# Shaping a nanobody against a GIY-YIG domain-containing protein

The starting design is a nanobody that meets its target, a GIY-YIG domain-containing protein, largely through CDR3. All structures and binding outcomes here come from computation rather than measurement.

Target sequence: MNSGIAQPGKAEPQWYLYLLECQRGTYTGITNNLAKRYQAHCTGKGARYTRANPPIALLGAEPFEDRAAASRAEYQLKQQTPSQKRRWAKQWPIQLDAH

Starting nanobody, numbered sequentially rather than by an antibody scheme: QVQLVESGGGLVQAGGSLRLSCAASGFTSSNYNSGWYRQAPGKEREFVAAILWVDGKTYYADSVKGRFTISRDNAKNTVYLQMNSLKPEDTAVYYCAVTIWNPSRPAGVYTYWGQGTQVTVSS

Modelled complex:
């Protein structure tokens, strides 16, 4: 009886790399639940930086297939200048369809 | 559909004042932050001012503190930027933006931008 074999997960939530505007700069992070993570940042439960520097806006979010891919992209984005991060974010707007 | 309509830009002499408006429509979420950004020729878009939905707190870039005031009229769903003591370096296209939290939709957080209004401050 092999009932102890783990079952694979059914659905993988969408992973995002995102950039937040804050008063004193930007915050870069990854998440598989953008709405919940954004709310956590807004209520002081997200990160030490955003507790001191509440988020003003979501500047952009790039989707990724899994956490490993998002994490590699996060490392690369964090190496870039503030101007480069803002240009990246403009390529990845998160908007509902126009229609 | 979400629509942001900016108005109030124009030409003004240094030391003068302008009031920008951003009227928002087309969404049912009440949970959104509003902000003003600006972009001068040859520069990246930069943060100017924001007003947060949660507590109504306001935040300003250091370059505009004491001169600019952001406010919101919830009845008109409109955000304002009062700009006093204007300087030539305030010359830019000014954009309003809203970040809407709506967890019932995919991604659950969305940012919309206006088309911009030109502010030109002559010396």

CDR3 lies against the target's Leu34–Gln39 helix, Leu58 strand and Ile94–Leu96 loop. The nanobody's Phe47, Ala50 and Leu52 gather around target Ile56, while its Asn33 hydrogen-bonds to target Tyr38 and the Ile56 backbone. Each mutant carries substitutions in the nanobody and is compared with the reference, the best design so far.

## 1. Can you tell me whether Thr99→Met + Val109→Leu improves or worsens binding?

It is predicted to worsen it greatly. Thr99 hydrogen-bonds to the target's Leu58 backbone, and Val109 nestles among target Leu34, Ala35, Tyr38 and Leu58. The mutant cannot be placed reliably, perhaps because larger side chains crowd this patch.

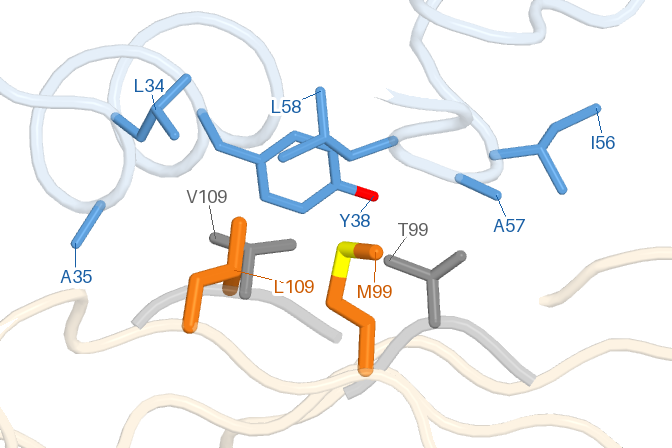
Thr99→Met + Val109→Leu near target Tyr38 and Leu58, with old side chains gray, new ones orange and target residues blue. Here and below, any dashes link polar atoms that lie close in one sampled model; the description keeps to bonds found in a majority of the models.

## 2. What's the binding outcome of Leu52→Tyr + Pro103→Arg?

A large predicted reduction. Leu52 rests on target Ile56, while Pro103 only grazes target Ala35. No dependable pose emerges, though tyrosine's bulk or a loop loosened by losing proline could be responsible.

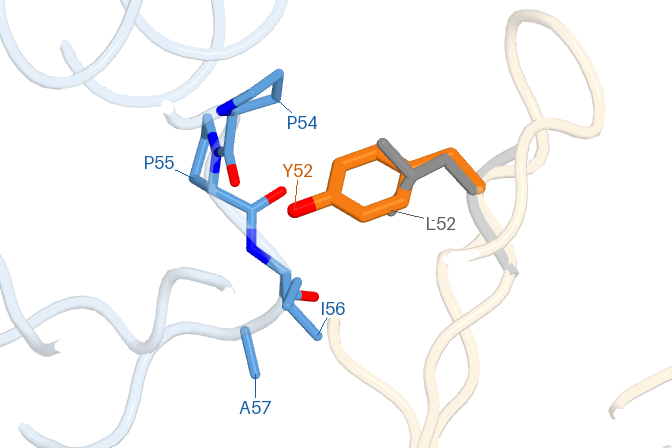
Leu52→Tyr, overlaid on the reference pose, near target Pro54 and Ile56.

## 3. Would Trp101→Phe + Tyr110→Val be considered an affinity-maturing change?

No, it erodes predicted affinity. Phe101 keeps target Tyr38 but loses tryptophan's contact with Gln39 and hydrogen bond to the Ala35 backbone. The smaller Val110 still touches target Ile94 and Leu96 but misses Gln95. Nanobody Glu44 also loses its salt bridge to target Arg87.

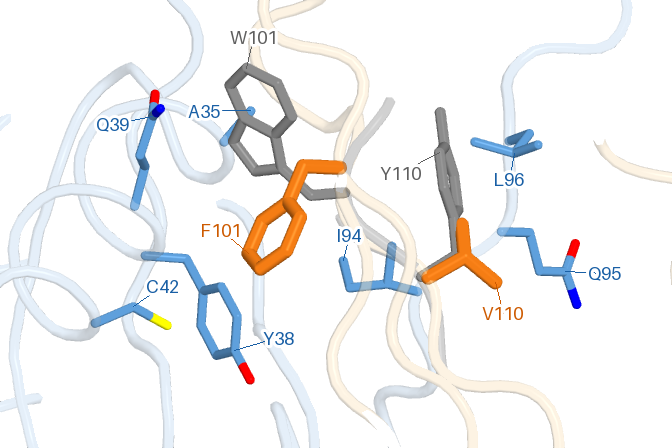
Trp101→Phe + Tyr110→Val with target Ala35, Tyr38, Gln39 and Ile94–Leu96.

## 4. Does Trp101→Phe + Arg105→Ser bring about stronger binding than the reference?

No, modelled binding weakens. Phenylalanine lacks tryptophan's hydrogen-bond donor, and serine may be too short to replace Arg105 against target Leu96. The pose is uncertain, but a second setback with Phe101 casts suspicion on it.

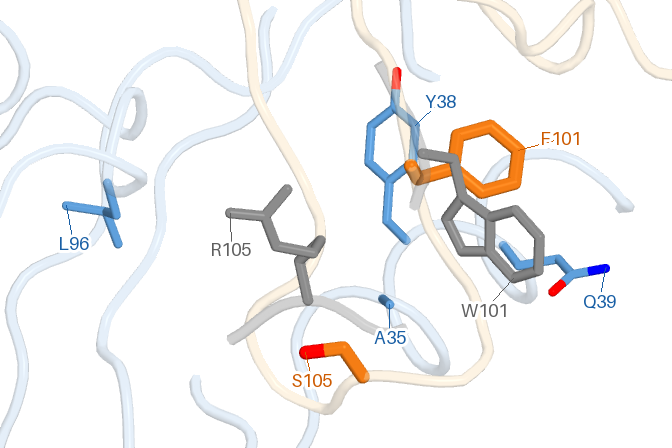
Trp101→Phe + Arg105→Ser near target Tyr38, Gln39 and Leu96.

## 5. Does Tyr59→Leu + Trp101→Ile improve or worsen binding?

It improves predicted binding greatly, and this mutant becomes the reference. Nanobody Leu59 keeps target Gln23 and trades Pro54 for Ile56, joining the hydrophobic cluster there. Ile101 covers target Tyr38 and Gln39 without tryptophan's hydrogen bond, so that bond appears dispensable. Nanobody Leu52 and Val54 also gain target Pro54 and Cys42, respectively. Smaller aliphatic side chains may let the surfaces settle together, though neither substitution can take sole credit.

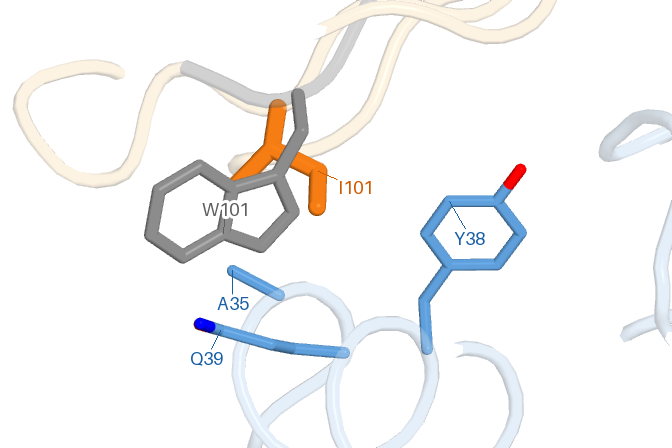
Trp101→Ile beside target Ala35, Tyr38 and Gln39.

## 6. What's the binding outcome of Pro103→Gln + Tyr110→Asp?

A predicted reduction. Position 103 has no lasting target contact either way. Asp110 keeps target Ile94 but gives up Gln95 and Leu96, and neighboring Thr111 loses its backbone hydrogen bond to Ile94. A short, charged side chain probably suits this largely hydrophobic stretch poorly.

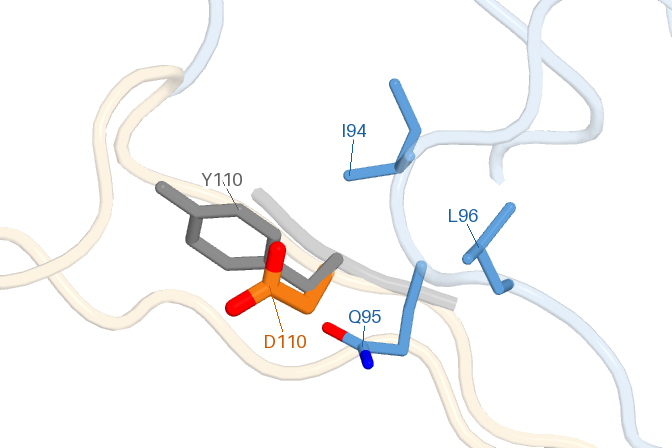
Tyr110→Asp beside target Ile94, Gln95 and Leu96.

## 7. Would Ile101→Met + Thr111→Phe count as affinity-maturing?

No, predicted affinity falls sharply. Met101 retains target Tyr38 and Gln39, but Phe111 merely rests on target Ile94, whereas threonine hydrogen-bonds to the Leu58 and Ile94 backbones. The pose shifts, suggesting that those bonds help hold CDR3 in register.

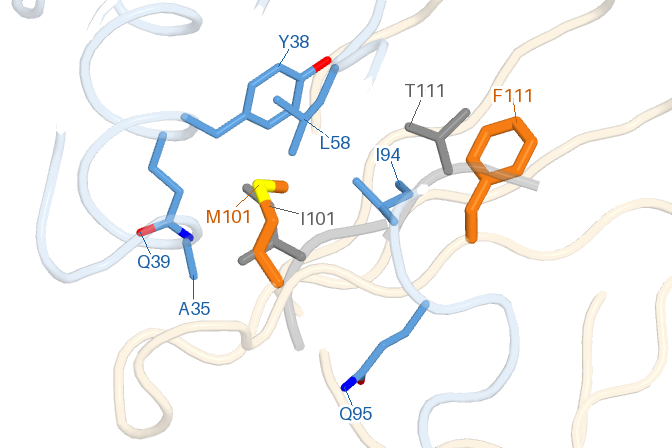
Ile101→Met + Thr111→Phe with target Tyr38, Gln39, Leu58 and Ile94.

## 8. Does Pro106→Gly + Tyr112→Asn bring about stronger binding than the reference?

Yes, stronger binding is predicted, and this mutant takes over as the reference. Asn112 preserves tyrosine's hydrogen bond to the target's Leu96 backbone and adds contact with Gln95. Gly106 gives up only a glancing touch on target Tyr16. Nanobody Val2, Asn33 and Thr99 gain packing on target Leu96, Ile56 and Ala57, respectively. A compact polar residue, a more flexible loop or both may ease the fit.

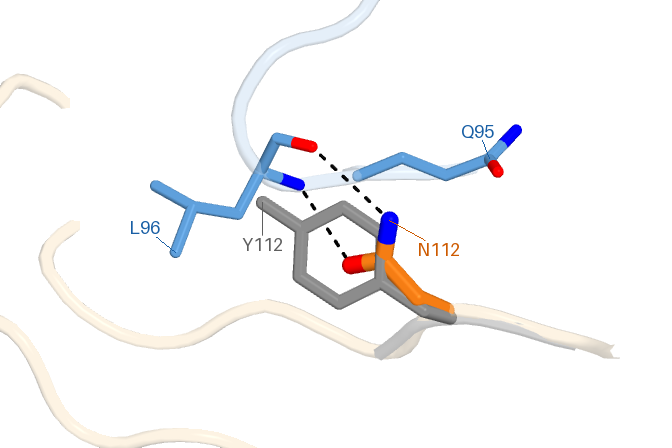
Tyr112→Asn beside target Gln95 and Leu96.

## 9. Can you tell me whether Ala50→Glu + Ile101→Tyr improves or worsens binding?

It is expected to worsen it greatly. Ala50 sits against target Ile56, where glutamate could bury a charge, and Tyr101 returns a bulky ring to the site facing target Tyr38. Neither explanation can be checked without a reliable pose.

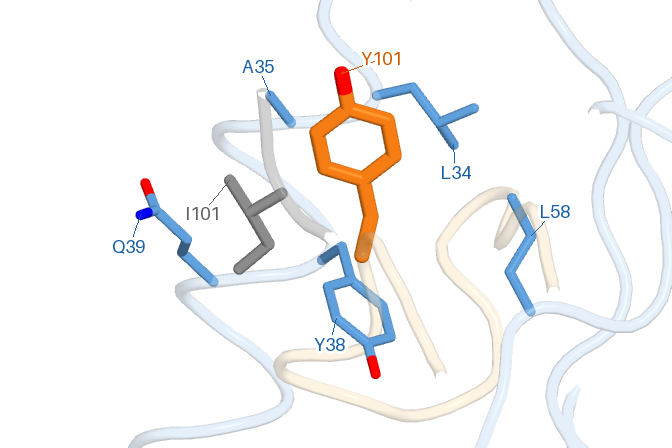
Ile101→Tyr, overlaid on the reference pose, near target Tyr38 and Gln39.

## 10. What's the binding outcome of Ala50→Ile + Asn102→Met?

A steep predicted drop. Ile50 still touches target Ile56, and Met102 firms up a faint contact with target Leu96. However, nanobody Asn33 loses its hydrogen bonds to the target's Pro55 and Ile56 backbones. The extra bulk at 50 plausibly displaces it.

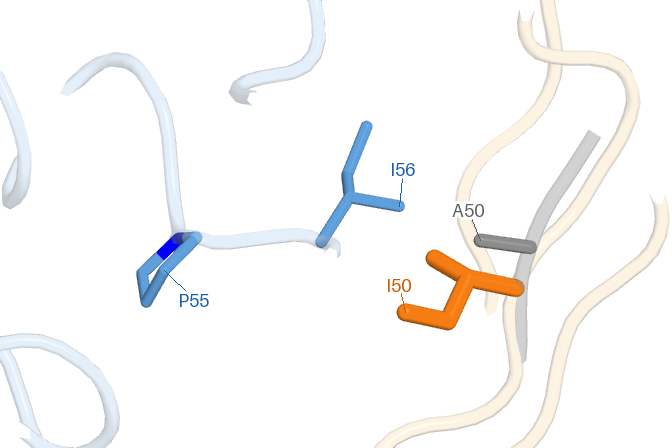
Ala50→Ile beside target Pro55 and Ile56.

## 11. Would Val109→Ile + Asn112→Tyr be considered an affinity-maturing change?

No, it badly erodes predicted affinity. Ile109 keeps valine's partners, but Tyr112 only brushes target Gln95 and Leu96, losing the hydrogen bond. Nanobody Asn33 also loses its bonds to target Tyr38 and Ile56. Tyrosine bonds to Leu96 in earlier designs, so its fit probably depends on the surrounding loop.

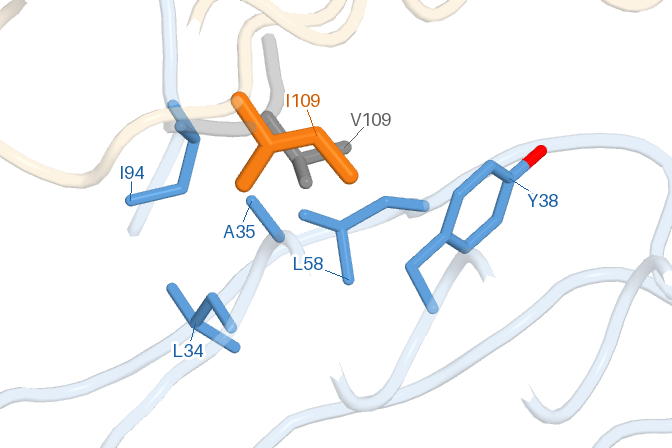
Val109→Ile among target Leu34, Ala35, Tyr38 and Leu58.

## 12. Does Asn33→Ile + Val109→His bind more strongly than the reference?

No, modelled binding weakens greatly, and the placement becomes uncertain. Isoleucine's side chain cannot reproduce Asn33's hydrogen bonds to target Tyr38, Pro55 and Ile56. Histidine brings a polar ring to valine's hydrophobic niche. Either could be costly.

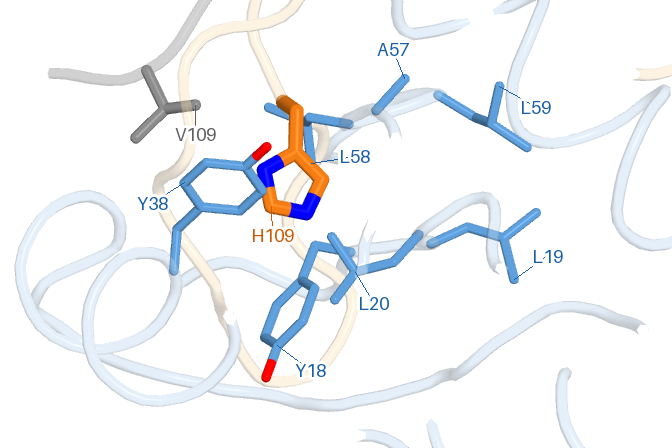
Val109→His, overlaid on the reference pose, near target Tyr38, Ala57 and Leu58.

## 13. Does Ala50→Pro + Ile101→Asp improve or worsen binding?

It worsens predicted binding greatly, leaving no credible pose. Proline may distort the nanobody strand facing target Ile56, while aspartate replaces isoleucine's nonpolar cover of target Tyr38 with a charge.

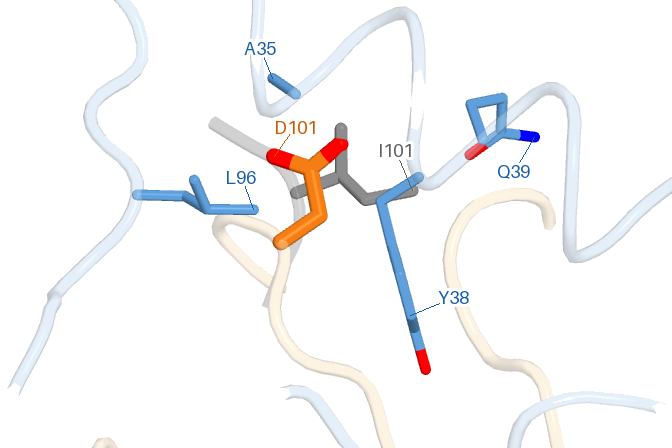
Ile101→Asp near target Ala35, Tyr38 and Gln39.

## 14. What's the binding outcome of Arg105→Thr + Tyr110→Trp?

A large computed reduction, without a trustworthy pose. Arg105 only skims target Leu96 and Asp97, whereas Tyr110 lies along target Ile94–Leu96, making it the likelier source of trouble. Since valine and aspartate also accompany losses there, tyrosine's particular shape may matter.

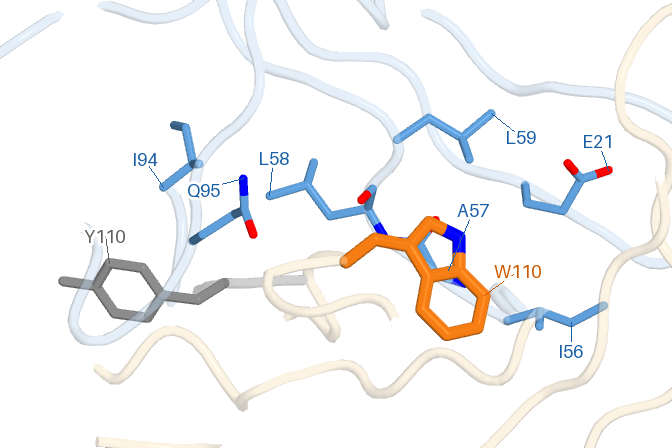
Tyr110→Trp, overlaid on the reference pose, near target Leu58, Ile94 and Gln95.

## 15. Would Ile101→Thr + Pro103→Arg count as affinity-maturing?

No, predicted affinity drops steeply, and the mutant has no settled placement. Threonine is branched like isoleucine but offers target Tyr38 less nonpolar surface. Pro103 hardly reaches target Ala35, so any cost of replacing it may lie in loop shape.

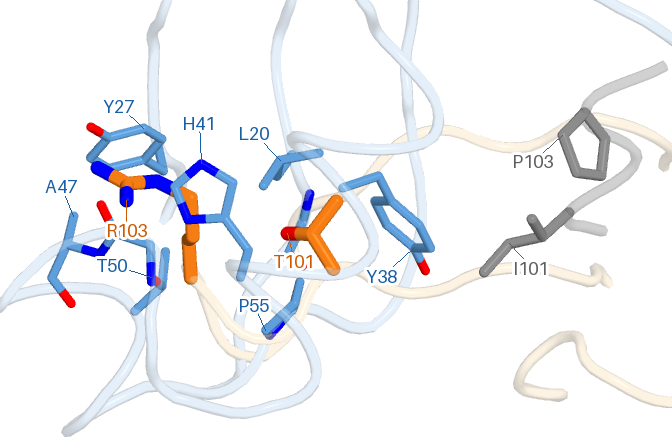
Ile101→Thr + Pro103→Arg, overlaid on the reference pose, with target Tyr27, Tyr38 and His41.

## 16. Does Ala50→Lys + Leu52→Val bring about stronger binding than the reference?

No, predicted binding is far weaker, with no convincing pose. Lysine brings length and charge to the cluster around target Ile56, while valine may fall short of Leu52's reach to target Pro54 and Ile56.

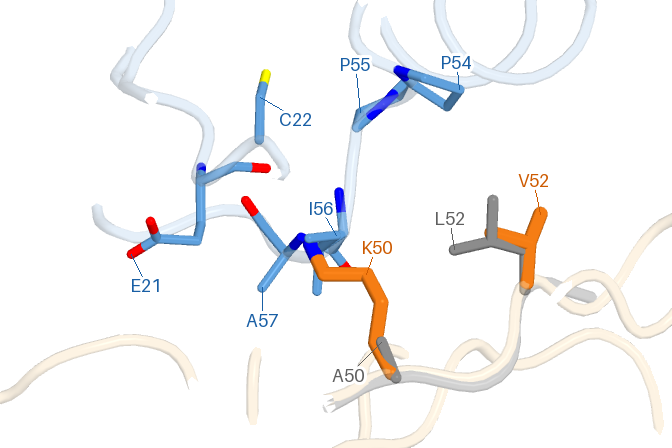
Ala50→Lys + Leu52→Val, overlaid on the reference pose, near target Pro54 and Ile56.

## 17. Can you tell me whether Asn31→Ser + Val109→Ile improves or worsens binding?

It is predicted to worsen it. Position 31 stays clear of the target, and Ile109 keeps valine's partners, so the direct contacts explain little. Nanobody Ile100 and Ala107 lose target Leu96 and Tyr16, respectively, hinting that the extra carbon nudges CDR3.

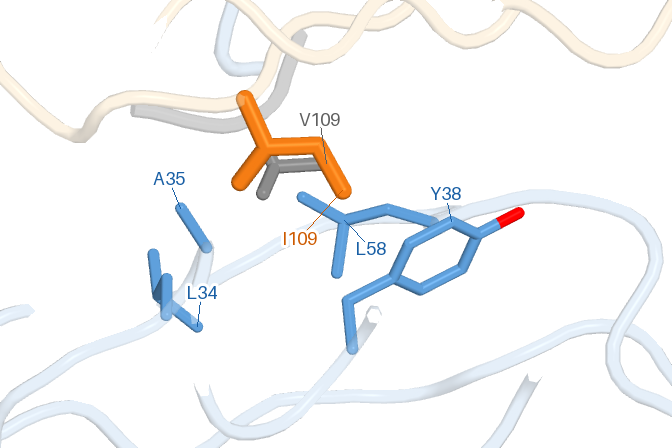
Val109→Ile against target Leu34, Ala35, Tyr38 and Leu58.

## Which design comes out on top?

Mutant 8 does, carrying Tyr59→Leu + Trp101→Ile + Pro106→Gly + Tyr112→Asn. Its interface is modelled with confidence, and its predicted binding is far better than the starting design's.

Final sequence: QVQLVESGGGLVQAGGSLRLSCAASGFTSSNYNSGWYRQAPGKEREFVAAILWVDGKTLYADSVKGRFTISRDNAKNTVYLQMNSLKPEDTAVYYCAVTIINPSRGAGVYTNWGQGTQVTVSS

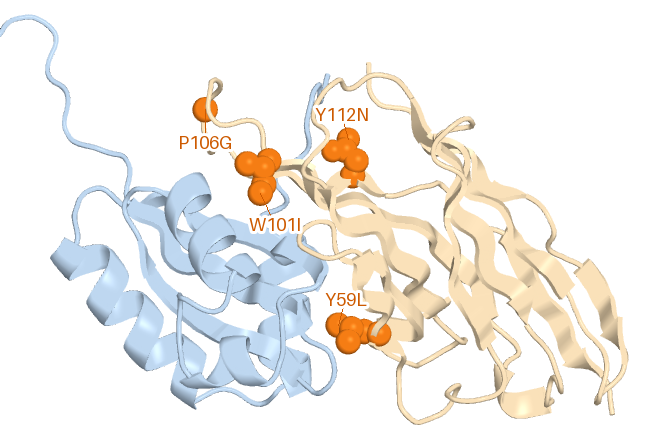
The final complex, with the target pale blue, the nanobody pale orange and side chains that differ from the start as orange spheres.

## What does this target want from a binder?

Because substitutions come in pairs, preferences at single positions are inferences. Around target Ile56, the predictions favor a close nonpolar cluster of nanobody Phe47, a small Ala50, and leucines at 52 and 59, with Asn33 alongside to hydrogen-bond to the target backbone. Against target Tyr38, they favor the branched aliphatic Ile101 and Val109. Along target Leu58 and Ile94–Leu96, they favor Tyr110 for packing and compact polar Thr99, Thr111 and Asn112 for hydrogen bonds, with a flexible Gly106 earlier in the loop.

They disfavor bulk, charge or proline at 50, anything larger than valine at 109, polar or aromatic replacements for Ile101, and replacing Tyr110. Above all, they discourage adding hydrophobic bulk at the expense of hydrogen bonds from nanobody Asn33 and Thr111 to the target's backbone.